User: What surface does this antibody Fv cover on its target, the T9SS type A sorting domain-containing protein from Kaistella carnis?

Target: MQITQSVLAVSDSQKSQVSVYPNPTSDFIKIQNVKELQNVRIFDMSGKIVNETSSSHIDVRNLSAGQYILNIYSGNEVISRKFIKK

Starting Fv: VH: QVQLQESGPGLVKPSETLSLTCTVSGGSIRLYFWSWIRQPPGKGLEWIGYINGSELTAYNPSLKSRVTISVDTAKNQFSLNLNSVTAADTAVYYCARVRWGRFPGDDPETGIDVWGQGTPVTVSS VL: DIVMTQSPLSLPVTPGEPASMSCRSSQSLLVSDDDNILDWYLQKPGQSPQLLIYLGSNRASGVSDRFSGSGSGTNFTLKISRVEAEDVGVYYCMQRTFEGHTFGPGTKVDIK

Advisor: It covers a face of beta strands and the loops beside them. The heavy chain's CDR-H1 and CDR-H2 lie along target N76 to K82, while CDR-H3 reaches target N39, R41 and Y73. The light chain meets the target's M45 to K48 loop and the nonpolar F43 and I69. Binder residues are labelled heavy or light and numbered sequentially along each chain, not by an antibody scheme. All structures and binding effects here are computed estimates that only experiments could confirm.

User: Each candidate is compared with its parent, the best design so far. What does light F98L/E99L do to the starting design?

Advisor: Computed binding goes down. In CDR-L3, light F98 rests against target F43, M45, G47 and I69 and shares a backbone hydrogen bond with M45, which light E99 also touches. The candidate has no reliable pose, but leucine may cover this nonpolar patch less well than a ring.

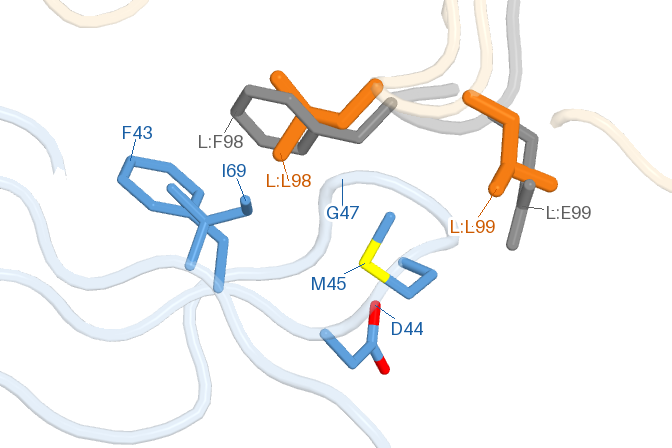
Light F98L/E99L near target F43, M45 and I69, with old side chains gray, new ones orange and target residues blue. The close-ups each come from a single predicted structure, whose polar contacts are dashed; a bond that most other predictions lack is treated as absent in the text.

User: And heavy F103L/G105H, in CDR-H3?

Advisor: The pair is predicted to boost binding, so it becomes the parent. Heavy L103 leans on target Y73 as the phenylalanine does, and heavy 105 has no steady contact before or after. The pose shifts, and heavy P104 leaves target N39. These contacts don't explain the gain.

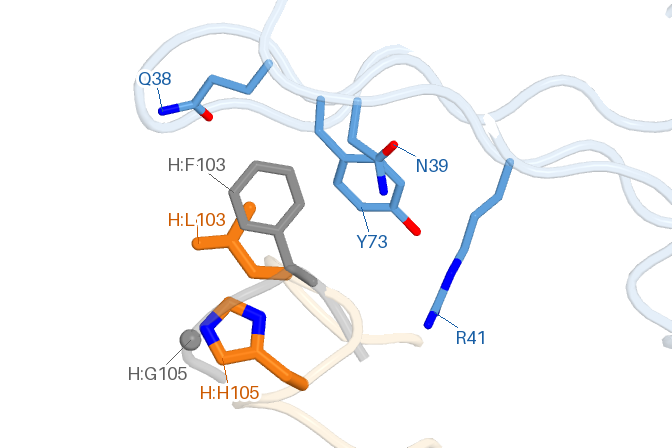
Heavy F103L/G105H with target N39, R41 and Y73.

User: What about heavy P104D/E109N?

Advisor: Predicted binding is weaker. The parent's heavy P104 lies against target R41, but in a shifted pose the aspartate finds no lasting partner, despite its opposite charge. Heavy 109 makes no steady contact either way. Proline's rigidity may help shape CDR-H3.

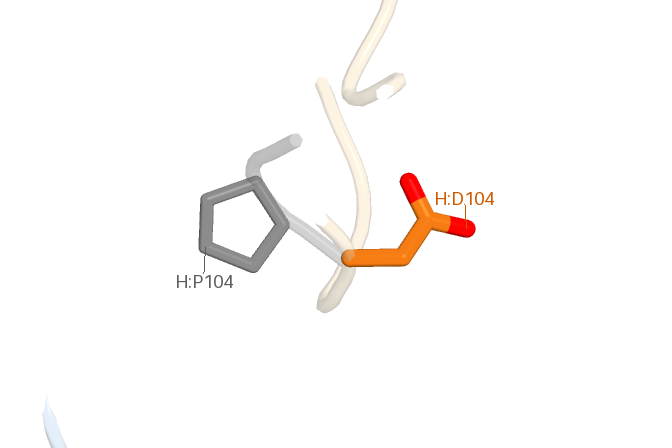
Heavy P104D, with the parent laid onto the new pose and no target residue near enough to draw.

User: How does heavy G53A/L103F/D106S with light H101F fare?

Advisor: Computed binding goes up, and all four substitutions carry forward. The pose moves, with the restored heavy F103 meeting target Q38 and N39 rather than Y73. The other three sites make no steady contact. Heavy R30 gains a backbone hydrogen bond to target V78, heavy L31 reaches target Y73, and heavy F33 reaches target N71, while heavy S54 loses target I79 and light F98 loses target G47. A better seating of CDR-H1 may account for the gain.

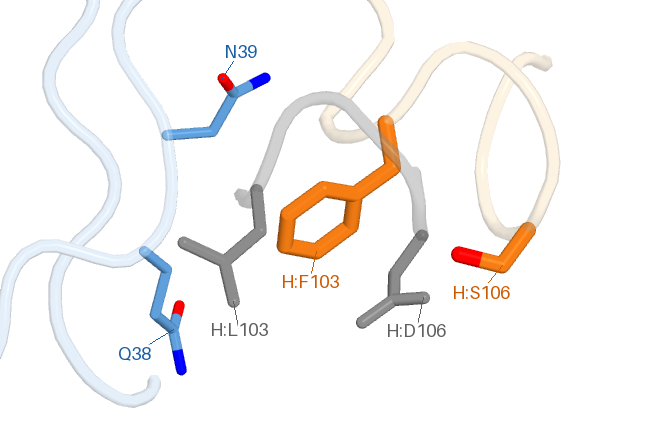
Heavy L103F/D106S by target Q38 and N39, with the parent laid onto the new pose.

User: What happens with heavy L31F/F33Y, in CDR-H1?

Advisor: This is predicted to be strongly deleterious. In the parent, heavy L31 fits against target Y73, N76 and E77, and heavy F33 against target N71. Both replacements are larger and might crowd the site, though no dependable pose emerges to show it.

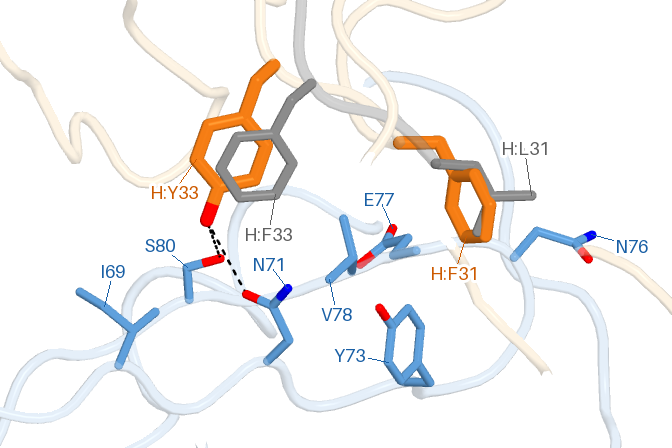
Heavy L31F/F33Y with target N71, Y73, N76 and E77.

User: And heavy F103T/P104S?

Advisor: These substitutions are predicted to diminish binding. Heavy F103 touches target Q38 and N39, and heavy P104 now touches target E52, whereas neither small polar replacement keeps a steady contact. Lost packing and a looser loop are both plausible causes.

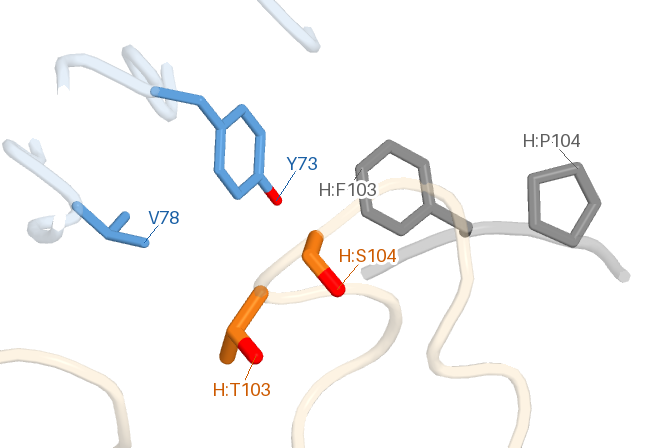
Heavy F103T/P104S near target Y73 and V78, with the parent laid onto the new pose.

User: What does heavy R99E/T110A do?

Advisor: Computed binding goes down. Neither CDR-H3 position has a steady target contact, before or after, so the effect seems indirect. Heavy R30 loses target E77 and its hydrogen bond to V78, and heavy L31 loses target Y73, although light F98 regains target G47.

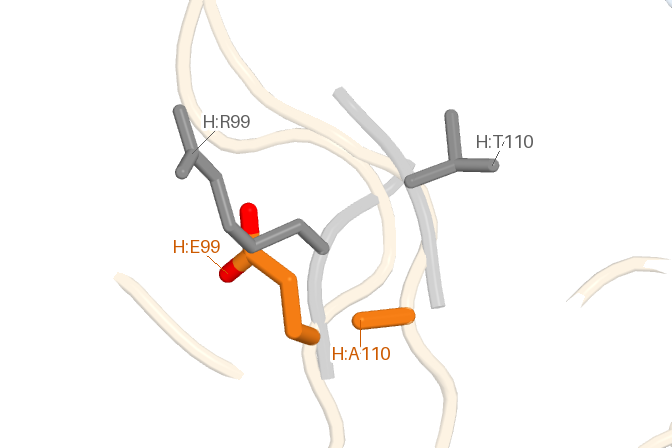
Heavy R99E/T110A, with no target residue close enough to draw.

User: And heavy R99E/G101Y with light L30M?

Advisor: Predicted binding is stronger, making this the parent. Heavy G101 offers only backbone hydrogen bonds, to target R41 and Y73. Tyrosine keeps the Y73 bond, packs against target F43 and hydrogen-bonds to the backbone of target G47. Heavy E99 still has no steady contact, and light M30 just grazes target K48.

Heavy R30 and L31 suffer the same losses as in the previous candidate, but heavy L31 gains target V78 and heavy P104 gains target N39 and Y73. The tyrosine is the likeliest contributor, pairing a ring for nonpolar surface with a hydroxyl for backbone, though it isn't tested alone.

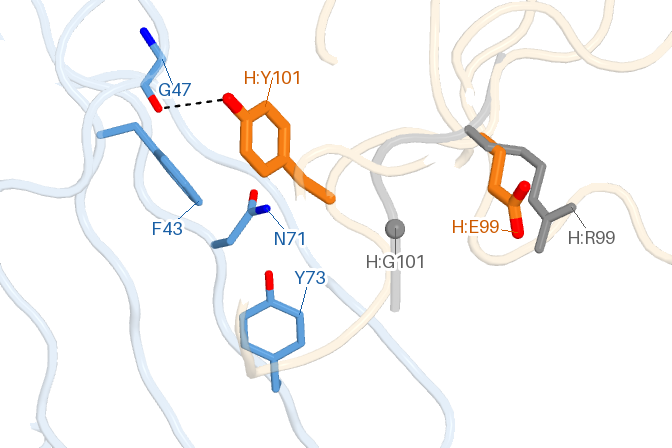
Heavy G101Y/R99E with target F43, G47 and Y73, the parent laid onto the new pose.

User: How about heavy Y101D/S106W?

Advisor: Computed binding goes down sharply. The parent has heavy Y101 on target F43 and the backbone of heavy S106 bonded to target R41. The candidate's pose is too uncertain to read, but a charge would poorly replace that ring, and tryptophan may not fit where serine does.

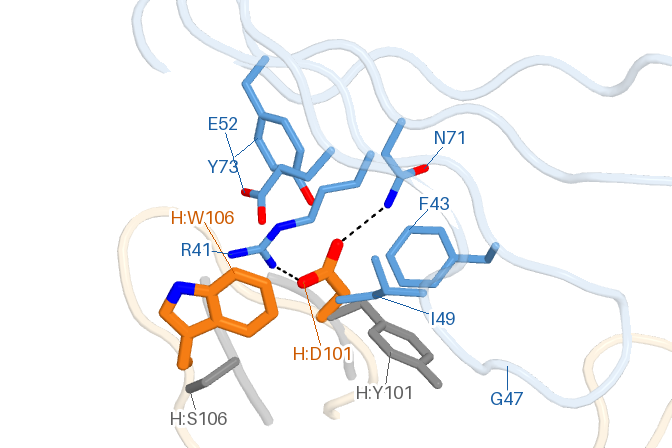
Heavy Y101D/S106W with target R41, F43, G47 and Y73.

User: What is the result for heavy L31W/L56S?

Advisor: Predicted binding is far weaker. Heavy L31 sits against target E77 and V78, and heavy L56, in CDR-H2, against target I69, S80 and K82. No trustworthy pose results. Tryptophan may be too bulky for the first site, or serine too small and polar for the second.

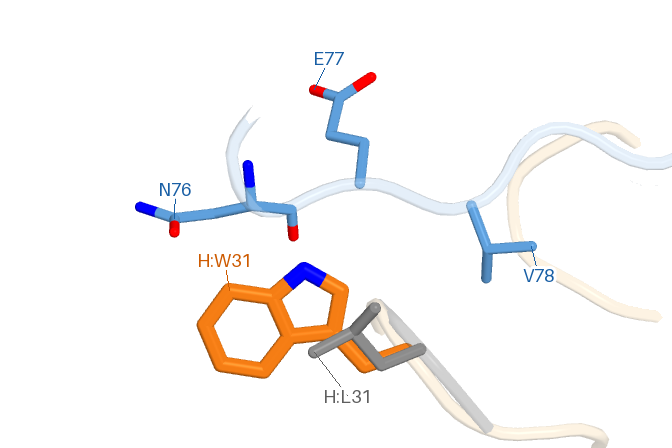
Heavy L31W by target N76, E77 and V78, with the candidate laid onto the parent's pose.

User: And heavy H105Q/S106Y with light M30Q/T97Y?

Advisor: The set is predicted to diminish binding greatly. In the parent, heavy H105 brushes target R41, heavy S106 bonds to it through the backbone, light M30 skims target K48, and light T97 rests on target S46. Two tyrosines replacing small residues could crowd the interface, but without a credible pose the cause stays open.

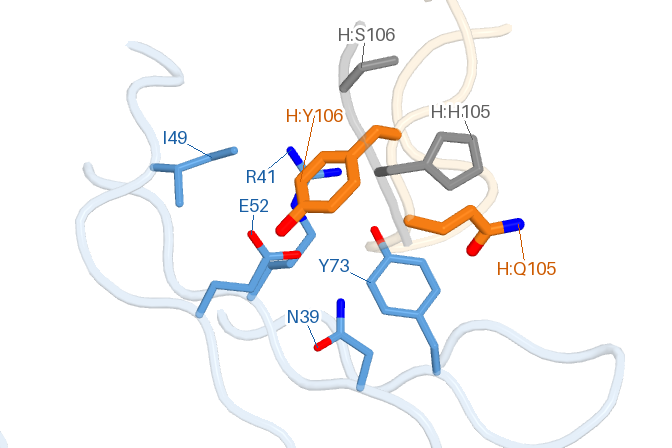
Heavy H105Q/S106Y near target N39, R41 and E52, with the candidate laid onto the parent's pose.

User: What about light D33E/F98W?

Advisor: It is predicted to be beneficial, and both substitutions carry forward. Light 33, in CDR-L1, has no steady contact with either acid. Light W98 keeps the packing on target F43, M45 and I69 and the backbone bond to M45, giving up only G47. The broader ring may cover this nonpolar patch better, though the contacts alone don't show why the pair gains.

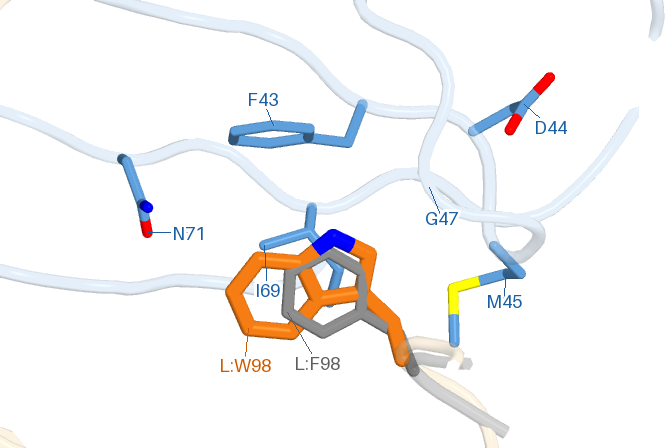
Light F98W with target F43, M45, G47 and I69.

User: How does heavy H105S with light W98F compare?

Advisor: Computed binding goes down. In the current parent, heavy H105 packs on target N39, hydrogen-bonds to target E52 and bonds through its backbone to target R41. Serine holds none of these. Light F98 keeps the tryptophan's contacts and regains target G47, so losing histidine is the more visible cost, although the smaller ring may also matter.

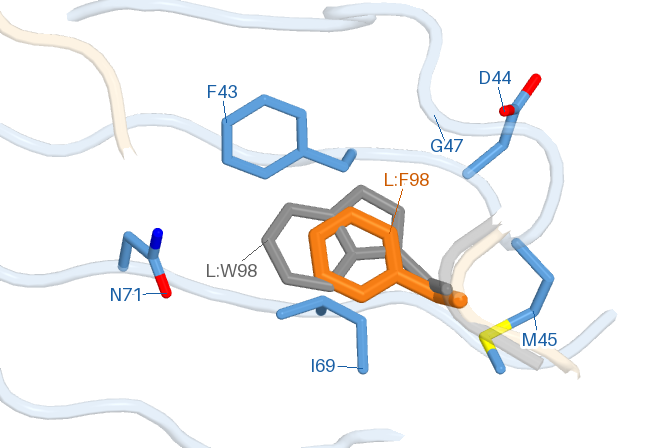
Light W98F with target F43, M45, G47 and I69.

User: And heavy Y101N/F103G with light V31A?

Advisor: Predicted binding is much weaker. Heavy N101 touches target V78 and makes backbone bonds to target N71 and Y73, but leaves target F43 and G47, which heavy R102 takes over while also bonding to target R41. Heavy 103 trades a faint touch on target Y73 for a backbone bond to R41.

Heavy H105 and S106 lose their hydrogen bonds to the target, and light A31 only grazes target G47 and K48, where valine packs. The rearranged loop's new bonds apparently don't make up for these losses.

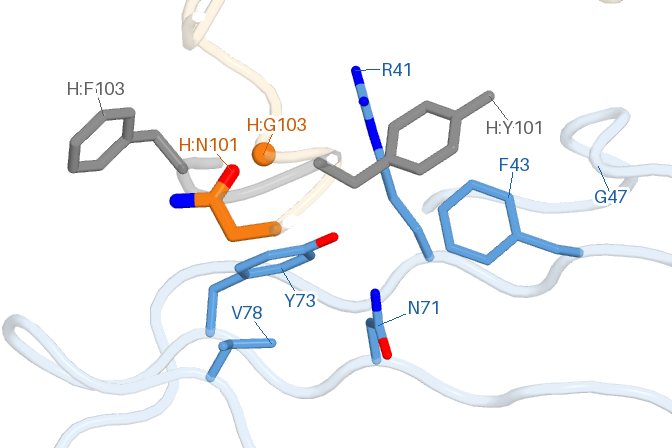
Heavy Y101N/F103G with target R41, F43, N71 and Y73.

User: What does heavy F33L/R102T give?

Advisor: This pair is predicted to be deleterious. Heavy 33 loses a marginal contact with target S80, while heavy 102 skims target Y73 and V78 as either residue. Heavy Y101 picks up target I49, but heavy H105 loses its bonds to target R41 and E52. The replaced residues may therefore support the shape of CDR-H3.

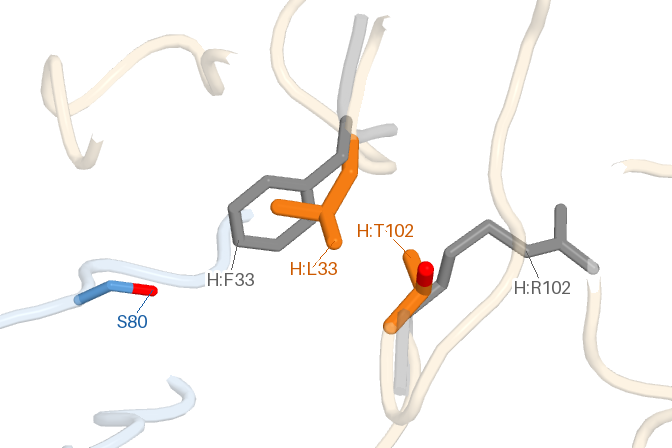
Heavy R102T/F33L with target S80.

User: And heavy L31F/H105D?

Advisor: Computed binding goes down steeply. Heavy 31 moves from target E77 to N76, and heavy D105 keeps none of the histidine's contacts with target N39, R41 and E52. Heavy P104 does gain a backbone bond to target R41. Aspartate may be repelled by target E52, though the phenylalanine could share the blame.

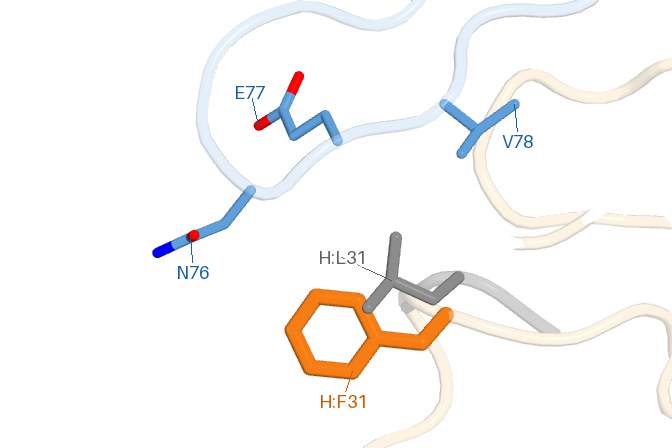
Heavy L31F with target N76, E77 and V78.

User: How about heavy L31Q/N52S/F103L with light T97K?

Advisor: The combination is predicted to be highly deleterious. The parent has heavy L31 on target E77, heavy N52 hydrogen-bonded to target S80, heavy F103 glancing off target Y73, and light T97 on target S46. The candidate cannot be placed reliably. Serine may be too short to keep the S80 bond, and lysine may sit badly near target K48.

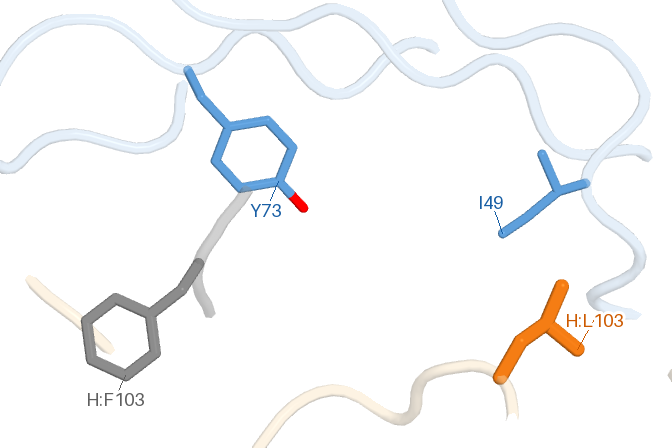
Heavy F103L near target I49 and Y73, with the candidate laid onto the parent's pose.

User: And heavy Y101G/F103I?

Advisor: Predicted binding is markedly weaker. Heavy G101 keeps the backbone bond to target Y73 but loses target F43 and G47. Heavy I103 only brushes target R41 and Y73, and heavy H105 and S106 lose their backbone bonds to R41. This suggests the tyrosine both grips the target and steadies the loop, though the isoleucine may contribute to the loss.

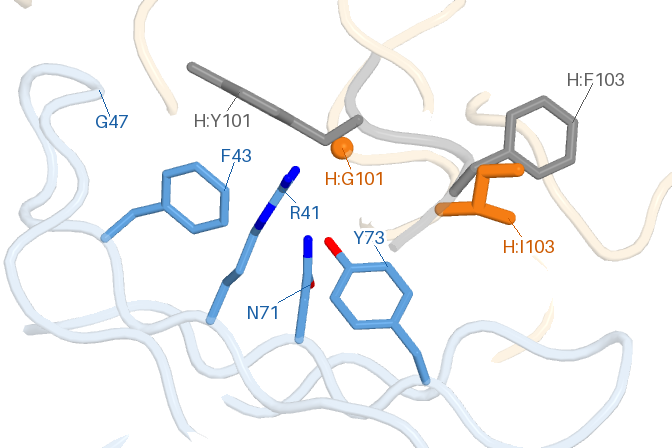
Heavy Y101G/F103I with target R41, F43, G47 and Y73.

User: Which design comes out best overall?

Advisor: The parent formed by light D33E/F98W, which has a confidently modelled interface and far stronger predicted binding than the start. In all, it carries heavy G53A/R99E/G101Y/G105H/D106S and light L30M/D33E/F98W/H101F.

Final Fv: VH: QVQLQESGPGLVKPSETLSLTCTVSGGSIRLYFWSWIRQPPGKGLEWIGYINASELTAYNPSLKSRVTISVDTAKNQFSLNLNSVTAADTAVYYCARVEWYRFPHSDPETGIDVWGQGTPVTVSS VL: DIVMTQSPLSLPVTPGEPASMSCRSSQSLMVSEDDNILDWYLQKPGQSPQLLIYLGSNRASGVSDRFSGSGSGTNFTLKISRVEAEDVGVYYCMQRTWEGFTFGPGTKVDIK

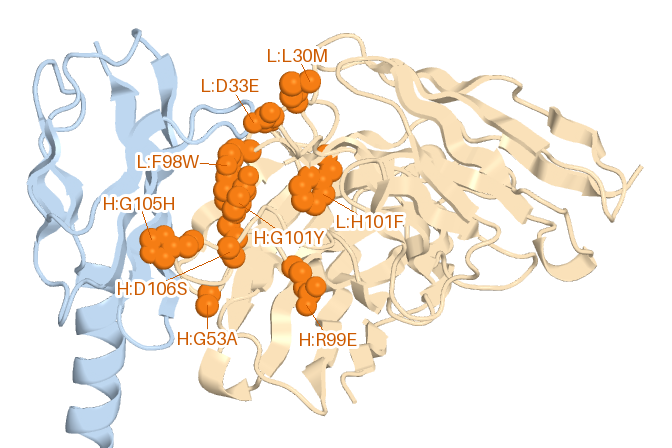
The final complex, with the target pale blue, the binder pale orange and side chains that differ from the start as orange spheres.

User: So what does this target want from a binder?

Advisor: The predictions favor aromatic side chains around target F43: tryptophan at light 98, which also covers target M45 and I69, and tyrosine at heavy 101, whose hydroxyl can reach the backbone of target G47. Along the strand bearing target R41, they favor histidine at heavy 105, bonding to target E52, with proline at heavy 104 and a small serine at heavy 106.

The rest of the modelled interface keeps its starting residues. Heavy R30 forms a salt bridge with target E77, despite lying near target K15, and heavy L31 packs on the same glutamate. Heavy N52 and S54 hydrogen-bond to target S80, with the nonpolar heavy L56 alongside. Light V31, T97 and E99 line the target's M45 to K48 loop.

The predictions disfavor aromatics at heavy 31 and 106, losing the ring at heavy 101 or light 98, replacing the proline at heavy 104, and serine or aspartate at heavy 105. Every candidate combines substitutions, so each of these preferences is an inference.